Student: How does a binder cover a surface where greasy side chains and prolines lie among charged and polar groups? That is the problem on this target, cystatin-B-like isoform X1 from Mobula hypostoma, and our binder is a nanobody.

The target sequence is: MEGQTGTEQIVGGLSSPKKANGDIQAIVELMSSACSVKPAVEKDMDMKLKEYDAKLYCTQVVAGTMYYIKIHIGPGDECIHVKIFIPLPNLGQDTCFGGTQKHKKLSDPIIGF

The starting nanobody is: QVQLQESGGGLVQAGGSLRLSCAASGSTSRILLMGWYRQAPGKEREFVAGINSDGNTKYADSVKGRFTISRDNDTVYLQMNSLKPEDTAVYYCAAQVLVLRGTNGVANYWGQGTQVTVSS

Folding the sequences together gives this model.
């Protein structure tokens, strides 16, 4: 089958970028007792975000899934990259927000941080 | 709610093979990950293998090269080859699901477990 390279696993590396979908938008909007993503991003940026639309994402396979997500936040192509960890079901860790990279353009590549 | 039904466990000689199945039913449209865990007596439940909605897989180091996880719709399979006595455990299916009810969350569901026993 052609096209399997887009799902190749790179040890310690990020997957190829994919278009965000409704599930990825739901991940950047997690608001459970264990995880409140948008508030954590806004606290880290020290500002409220009116526009907050996930565009691209990469994953990294660890003791769970590390998501690196490009989020469009302003007019034109102003973006941020956010890191979100969703641990495997049996882990006791609930931390899901891992940081923000500011001042990204839509065309900027997603790089692990 | 998601329900998980495991099958395929049993007794097998060392070096043999088994194939586990886990069928998910219910509200399955937002499964982020399905996977297999195992728990031997007196030990903590440990991750064995997982497959996410993008088809990406992960394996515990102890099973790499011997076990293969695959997914067909809402059913996940674990092909276990070259089984060793230390693979003896109860194997649990797990599903990680996005829940979109007012606020977004992640819920984890577990199967009842299926016994795998590998004799020497």
């Amino acid at each position: 089958m052609e096209g399997q390279t887009g799902t190749e696993q790179i040890v310690g590396g990020l997957s190829s970028p994919k278009k965000a979908n409704g599930d990825i938008q739901a991940i950047v909007e997690l608001m459970s007792s264990a995880c409140s993503v948008k508030p954590a991003v806004e606290k880290d940026m020290d500002m409220k975000l009116k526009e907050y639309d996930a565009k691209l994402y990469c994953t990294q396979v660890v003791a769970g899934t590390m998501y690196y997500i490009k989020i469009h936040i302003g007019p034109g192509d102003e973006c941020i990259h956010v890191k979100i960890f969703i641990p495997l079901p049996n882990l006791g860790q609930d931390t899901c927000f891992g940081g923000t990279q500011k001042h990204k353009k839509l065309s900027d590549p997603i790089i692990g941080f | 709610q998601v329900q998980l039904q495991e099958s395929g466990g049993g007794l097998v000689q060392a070096g043999g093979s088994l194939r586990l199945s886990c069928a998910a039913s219910g509200s399955t449209s937002r499964i982020l990950l399905m996977g297999w865990y195992r728990q031997a007596p007196g030990k903590e439940r440990e991750f064995v293998a997982g497959i996410n909605s993008d088809g990406n897989t992960k394996y515990a180091d102890s099973v790499k090269g011997r076990f293969t996880i695959s997914r067909d719709n809402d059913t996940v399979y674990l092909q276990m080859n070259s089984l060793k006595p230390e693979d003896t455990a109860v194997y649990y299916c797990a599903a990680q699901v996005l829940v979109l009810r007012g606020t977004n969350g992640v819920a984890n569901y577990w199967g009842q477990g299926t016994q795998v026993t590998v004799s020497s």

Tutor: It has to bury the nonpolar patches without stranding polar groups. All structures and outcomes here are computed, not measured, with each mutation judged by how a prediction model scores the interface. Numbering runs sequentially along each chain, not by an antibody scheme. Each step is compared with the template, the best design so far.

Student: What does N108F do, in the binder's CDR3 loop?

Tutor: Computed binding goes down sharply. Asn108 rests against the target's Pro89, but with phenylalanine the model finds no convincing arrangement of the complex. Aromatic rings often suit proline, yet this one may be too bulky.

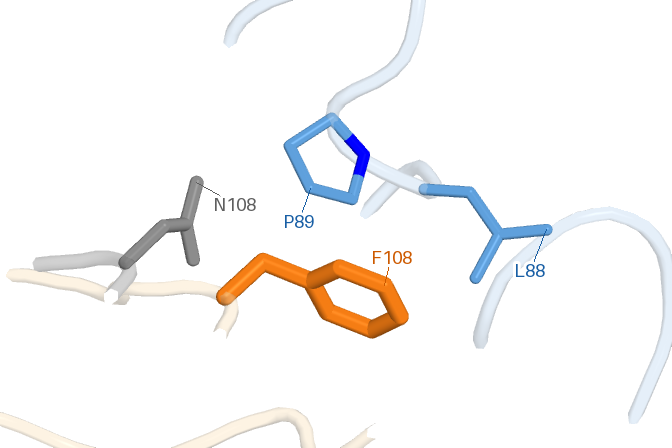
N108F near the target's Leu88 and Pro89, with the old side chain gray, the new one orange and target residues blue. Only one of the repeated predictions is pictured each time, with dashes for its possible hydrogen bonds; the text follows the consensus of the predictions, so the two can differ.

Student: And T57R+N108L?

Tutor: The pair is inferior by the score. In CDR2, Thr57 has no steady partner and arginine only grazes the target's Val61. Leu108 meets the target's Pro89 just as asparagine does. Neither adds much contact, and the cost could come from either.

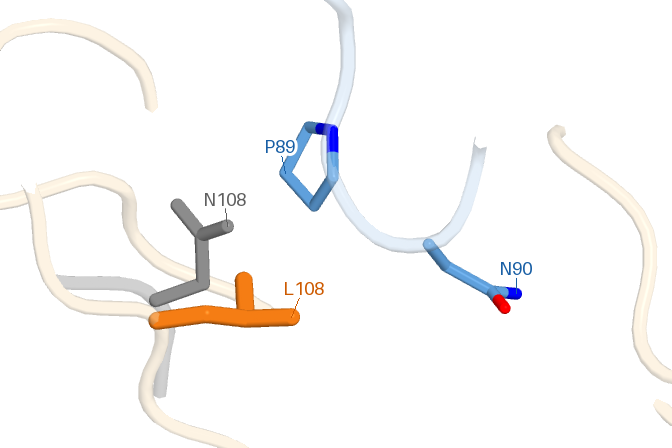
N108L beside the target's Pro89 and Asn90.

Student: What about K58Y, in CDR2?

Tutor: Computed binding goes up, and this becomes the template. Lysine lies against the target's Val61 and Val62. Tyrosine keeps Val61, reaches Gly64 and hydrogen-bonds to Thr65. A flat ring probably fits well over glycine, which has no side chain, while the hydroxyl finds a polar partner.

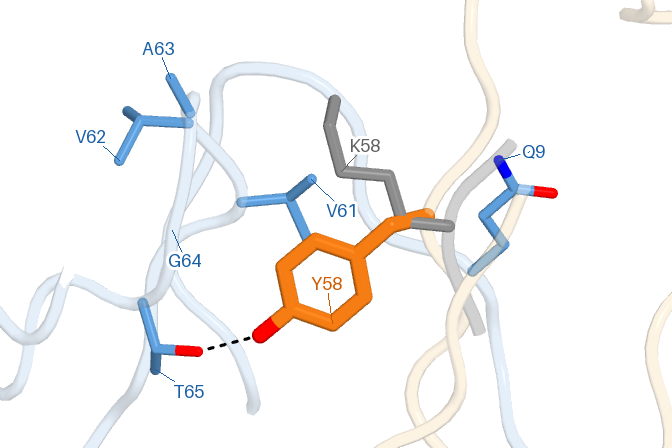
K58Y with the target's Val61, Val62, Gly64 and Thr65.

Student: How does L100E+N104G fare, both in CDR3?

Tutor: It is far inferior by the score. Asn104 hydrogen-bonds to the backbone of the target's Ala26 and nestles against Ala26, Glu29 and Leu30. Glycine keeps only a backbone hydrogen bond to the target's Met31, and the binder's Thr103 loses its hold on that methionine. Glu100 gives up leucine's light touch on Ala26. Losing asparagine looks the likelier cause, though it is not isolated.

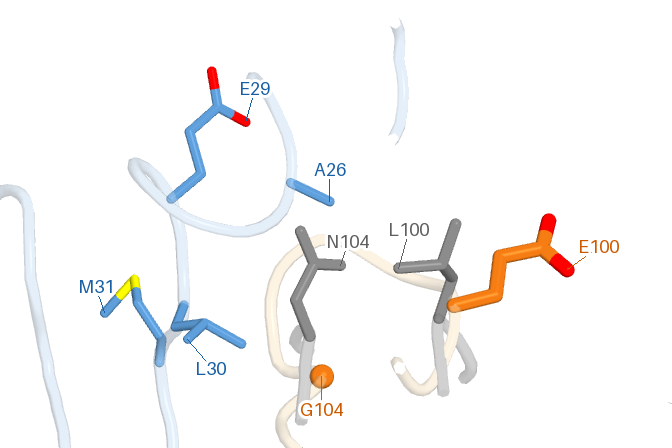
N104G and L100E with the target's Ala26, Glu29, Leu30 and Met31.

Student: What happens with D54Y+N104H?

Tutor: There is a large drop in computed binding. In CDR2, Asp54 forms a salt bridge with the target's Lys18 and hydrogen bonds with Lys18 and Tyr57; tyrosine merely leans on the target's Tyr57. His104 preserves asparagine's packing but lacks the bond to the target's Ala26. Lost polar pairing is a plausible reason.

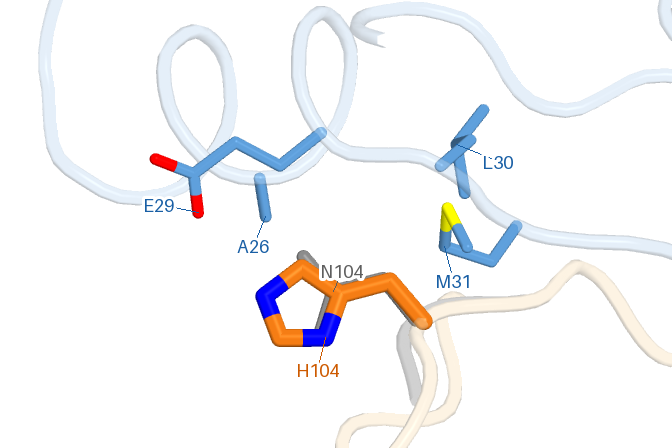
N104H with the target's Ala26, Glu29, Leu30 and Met31.

Student: And N56T+G105E?

Tutor: The score is essentially unchanged, so the template stays. In CDR2, Asn56 hydrogen-bonds to the target's Thr59, whereas threonine bonds to Lys18 and contacts Gln9. The binder's Asp54 stops packing against the target's Tyr57. In CDR3, Glu105 skims the target's Leu30, as glycine does, and also Met31. Gains and losses may cancel.

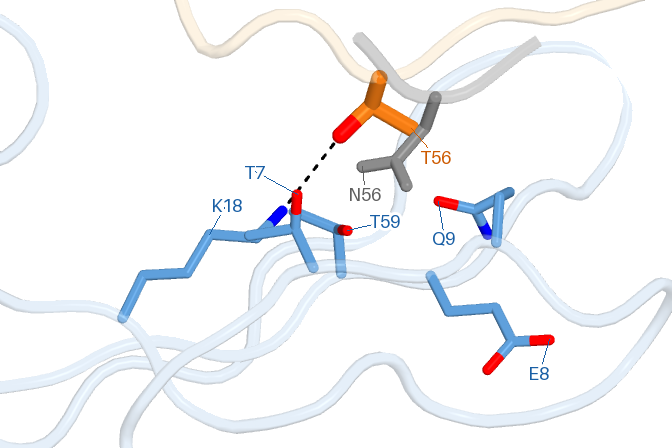
N56T among the target's Gln9, Lys18 and Thr59.

Student: What does V106Y do in CDR3?

Tutor: It lowers computed binding. Valine and tyrosine both sit against the target's Leu30 and Ile86, so the contacts do not explain the drop. Perhaps this aliphatic patch prefers a compact side chain.

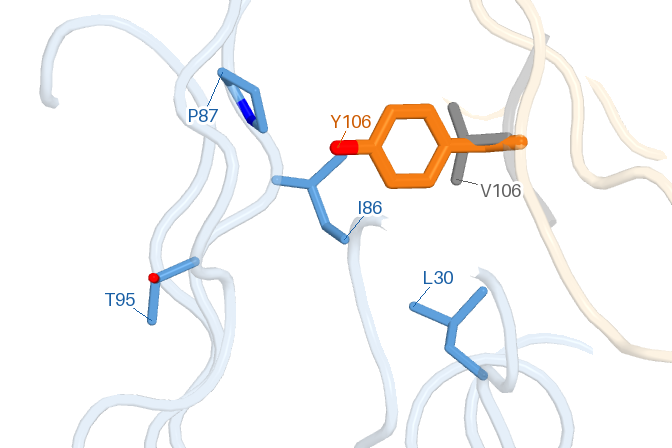
V106Y with the target's Leu30, Ile86 and Pro87.

Student: And L100F?

Tutor: Computed binding holds about level, and the template stands. Leucine only brushes the target's Ala26, and phenylalanine has no stable contact. The binder's Asn104 also loses its hydrogen bond to Ala26, which suggests that this bond alone is not decisive.

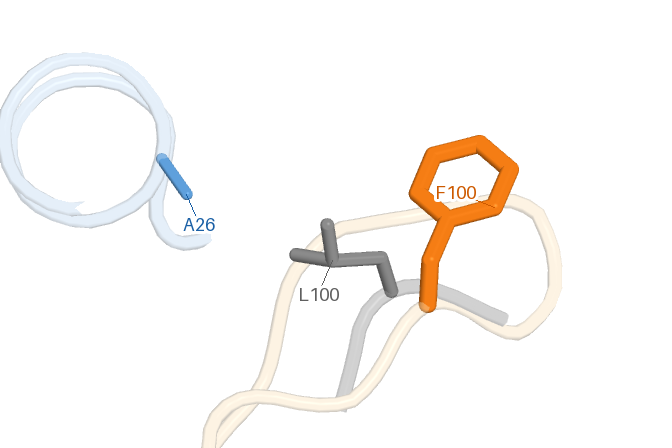
L100F near the target's Ala26.

Student: What comes of Y58M+L98F?

Tutor: By the score it is much inferior, and no reliable complex is predicted. Methionine lacks the ring and hydroxyl that Tyr58 offers the target's Gly64 and Thr65. In CDR3, Leu98 fits against Asp23 and Ile27 on the target's helix, where phenylalanine might be crowded. Either could be responsible.

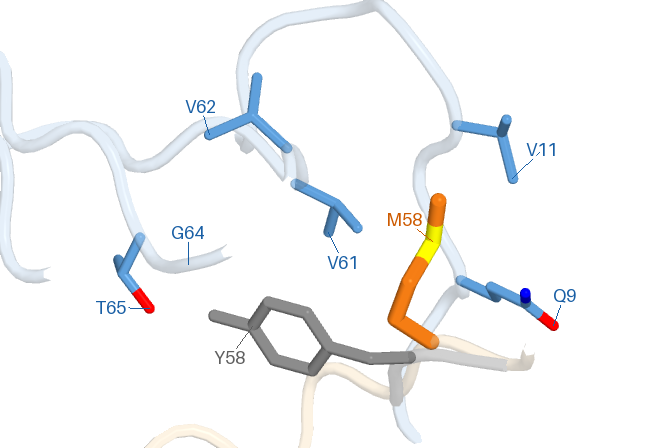
Y58M laid onto the template's pose, with the target's Val61, Gly64 and Thr65.

Student: What about Y58R+V106A?

Tutor: Computed binding falls steeply, and the model cannot place the binder with confidence. Arginine puts a flexible, charged chain where the ring covers the target's Val61 and Gly64, while alanine offers less surface to its Leu30 and Ile86. Both patches may suffer.

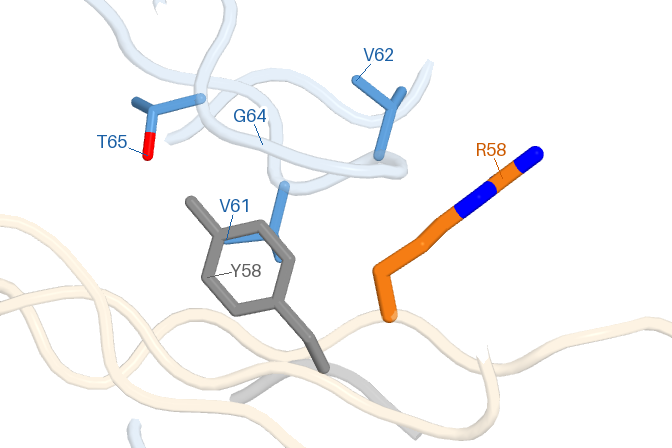
Y58R with the target's Val61, Gly64 and Thr65.

Student: And G105I?

Tutor: This is far inferior by the score, with no dependable pose. Gly105 hardly touches the target's Leu30, so there is little contact to lose. Since glutamate is tolerated here alongside N56T, glycine does not seem essential; isoleucine's branch next to the backbone may strain the loop.

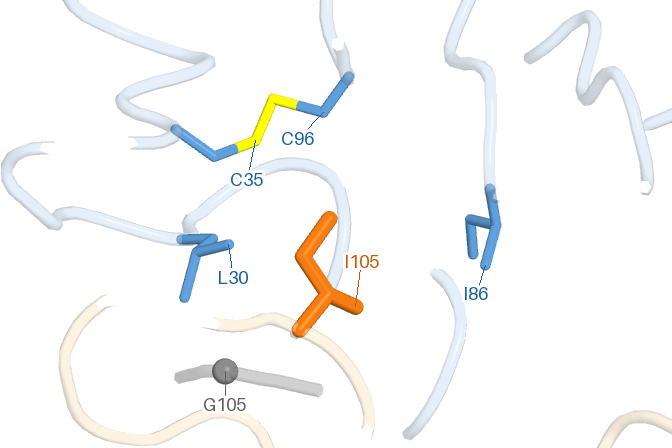
G105I near the target's Leu30 and Ile86.

Student: How does N56G+T57L fare?

Tutor: It is superior by the score, and both mutations enter the template. Gly56 gives up the hydrogen bond to the target's Thr59. Leu57 grazes the target's Gln9 and Val61, like threonine, and also Gly6. Such faint contacts hardly account for the gain, although glycine might let CDR2 turn more easily.

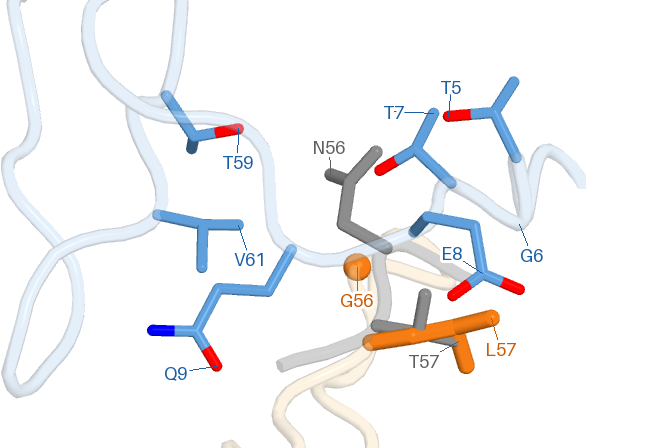
N56G and T57L with the target's Gly6, Gln9, Thr59 and Val61.

Student: What does L57T+Y58K do, restoring two starting residues?

Tutor: Computed binding goes down a long way. In this template, Tyr58 covers the target's Val61, Gly64 and Leu88, and hydrogen-bonds to Thr65 and the Gly64 backbone. Lysine reaches only Val61 and Val62, and Thr57 just brushes Val61. The binder's Leu98 picks up the target's Ala26, without making up the loss. The result fits the earlier gain from tyrosine, though position 57 may contribute.

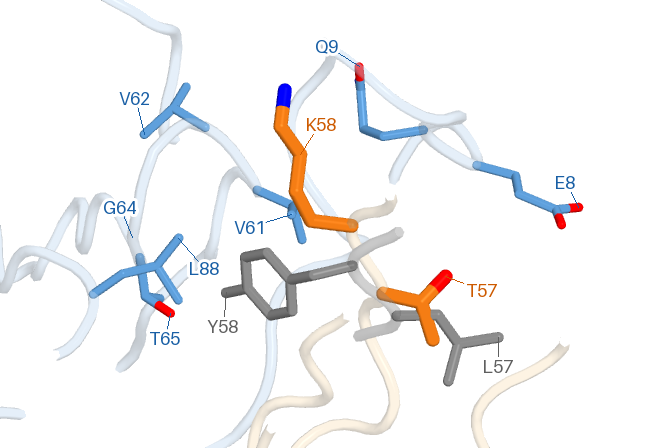
L57T and Y58K with the target's Gln9, Val61, Gly64, Thr65 and Leu88.

Student: What does N108F do on the present template?

Tutor: Again it is far inferior by the score. This time there is a pose, with phenylalanine against the target's Pro89, just like asparagine. The contacts offer no explanation, but the penalty recurs in two backgrounds.

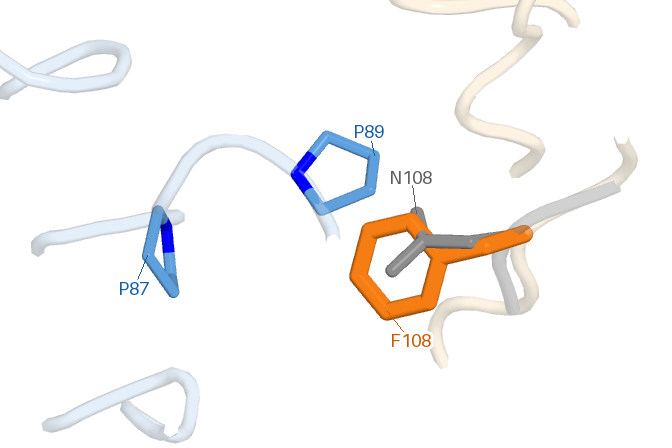
N108F with the target's Pro87 and Pro89.

Student: And N108D?

Tutor: Computed binding rises, and Asp108 joins the template. It keeps asparagine's contact with the target's Pro89 and shows no new salt bridge, so the cause is unclear. Taken with the phenylalanine and leucine variants, it suggests a preference for a small polar side chain.

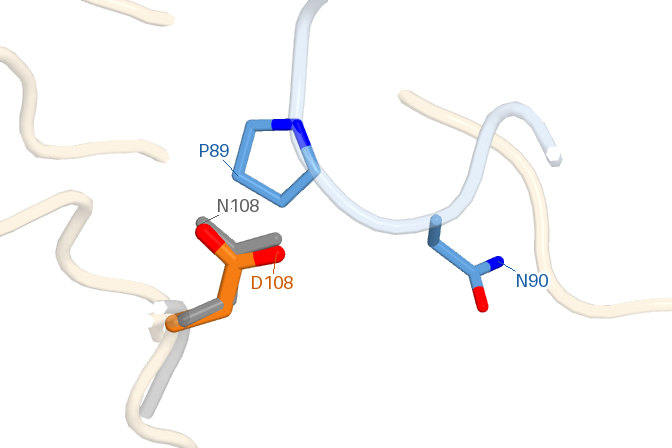
N108D beside the target's Pro89 and Asn90.

Student: What happens with L33F+G55E?

Tutor: The pair is superior by the score and is carried forward. In CDR1, Leu33 contacts the target's Leu88, while phenylalanine spans Leu88 and Pro89, plausibly burying more nonpolar surface. In CDR2, Glu55 loses glycine's faint contact with the target's Thr5. The binder's Asn52 gains a hydrogen bond to the target's Thr65, and Asp54 settles against Thr59 but loses its backbone bond to Lys18. Neither mutation can take sole credit.

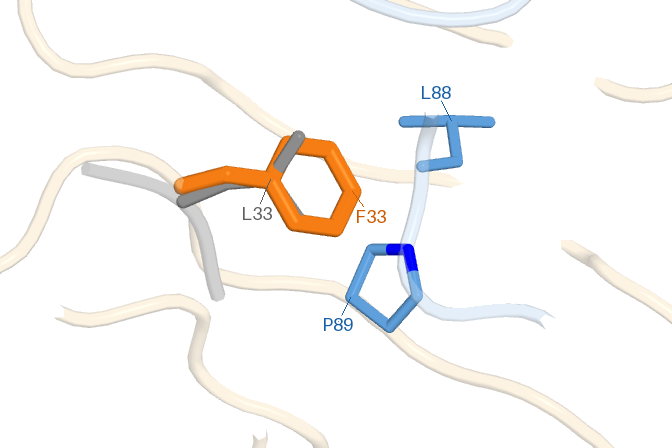
L33F with the target's Leu88 and Pro89.

Student: And F33L+L57T?

Tutor: Computed binding drops heavily. Leu33 keeps the target's Leu88 but not Pro89, and position 57 trades a glancing contact with the target's Val61 for packing on Thr5. The binder's Asn52 and Asp54 lose their hydrogen bonds to the target's Thr65 and Thr59. Glu55 is still present, so it evidently cannot sustain those bonds alone.

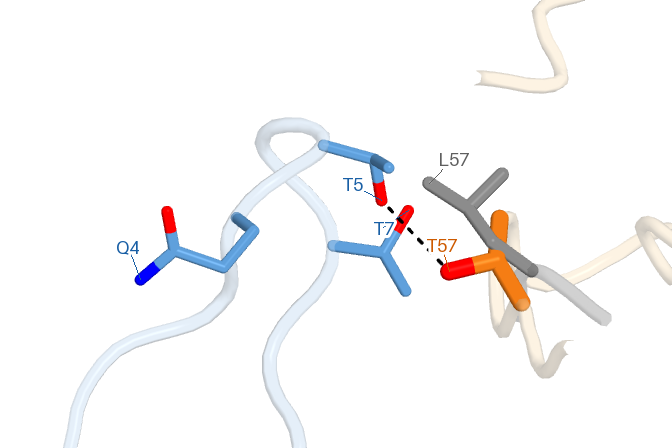
L57T near the target's Gln4, Thr5 and Thr7.

Student: What about D54A+L98N?

Tutor: The score ranks it as far inferior. Alanine keeps a contact with the target's Thr59 but loses the Lys18 salt bridge and the hydrogen bonds to Ser15 and Thr59. Asn98 bonds to the backbone of the target's Asp23 and touches Ala26, but leaves Ile27. The binder's Thr103 and Asn104 also let go of the target's Met31 and Ala26, respectively. Both a charge pair and nonpolar packing disappear, and either may matter.

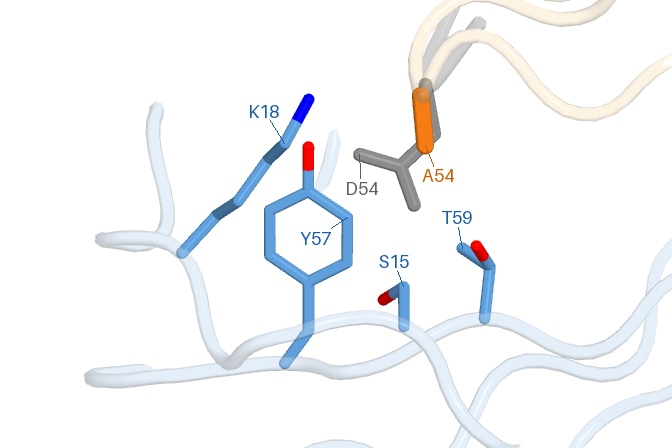
D54A with the target's Ser15, Lys18, Tyr57 and Thr59.

Student: Which design is best overall?

Tutor: The one carrying L33F+G55E+N56G+T57L+K58Y+N108D. It is far superior to the start by the score, and its interface is predicted with confidence.

Its sequence is: QVQLQESGGGLVQAGGSLRLSCAASGSTSRILFMGWYRQAPGKEREFVAGINSDEGLYYADSVKGRFTISRDNDTVYLQMNSLKPEDTAVYYCAAQVLVLRGTNGVADYWGQGTQVTVSS

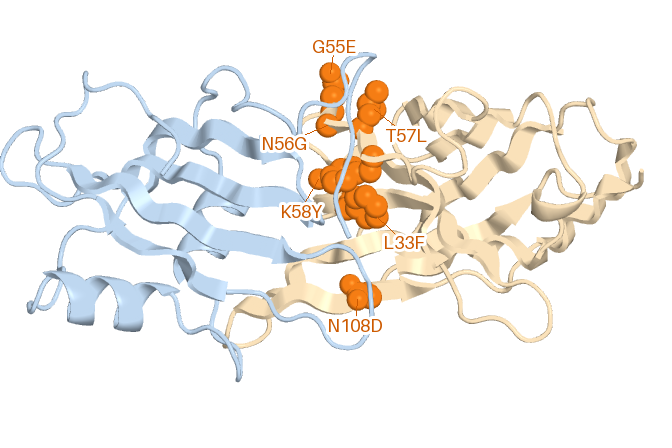
The whole final complex, with the target pale blue, the binder pale orange and side chains that differ from the start as orange spheres.

Student: So what does this target want from a binder?

Tutor: The predictions favor tyrosine at binder position 58, with its ring over the target's Val61 and Gly64 and its hydroxyl available to Thr65, and aspartate at 108 beside Pro89. Single mutations support both. The target's Leu88 and Pro89 are otherwise surrounded by the binder's aromatic Phe33, Tyr37, Phe47 and Trp110, although the last three are never varied. Compact Val106 suits the target's Leu30 and Ile86.

With less certainty, since the evidence comes from paired mutations, the predictions favor Phe33, Gly56 and Leu57, along with Asp54 facing the target's Lys18, Leu98 against its Ile27 and Asn104 along its helix. They argue against phenylalanine at 108, tyrosine at 106, isoleucine at 105, and stripping the polar contacts from 54 and 58.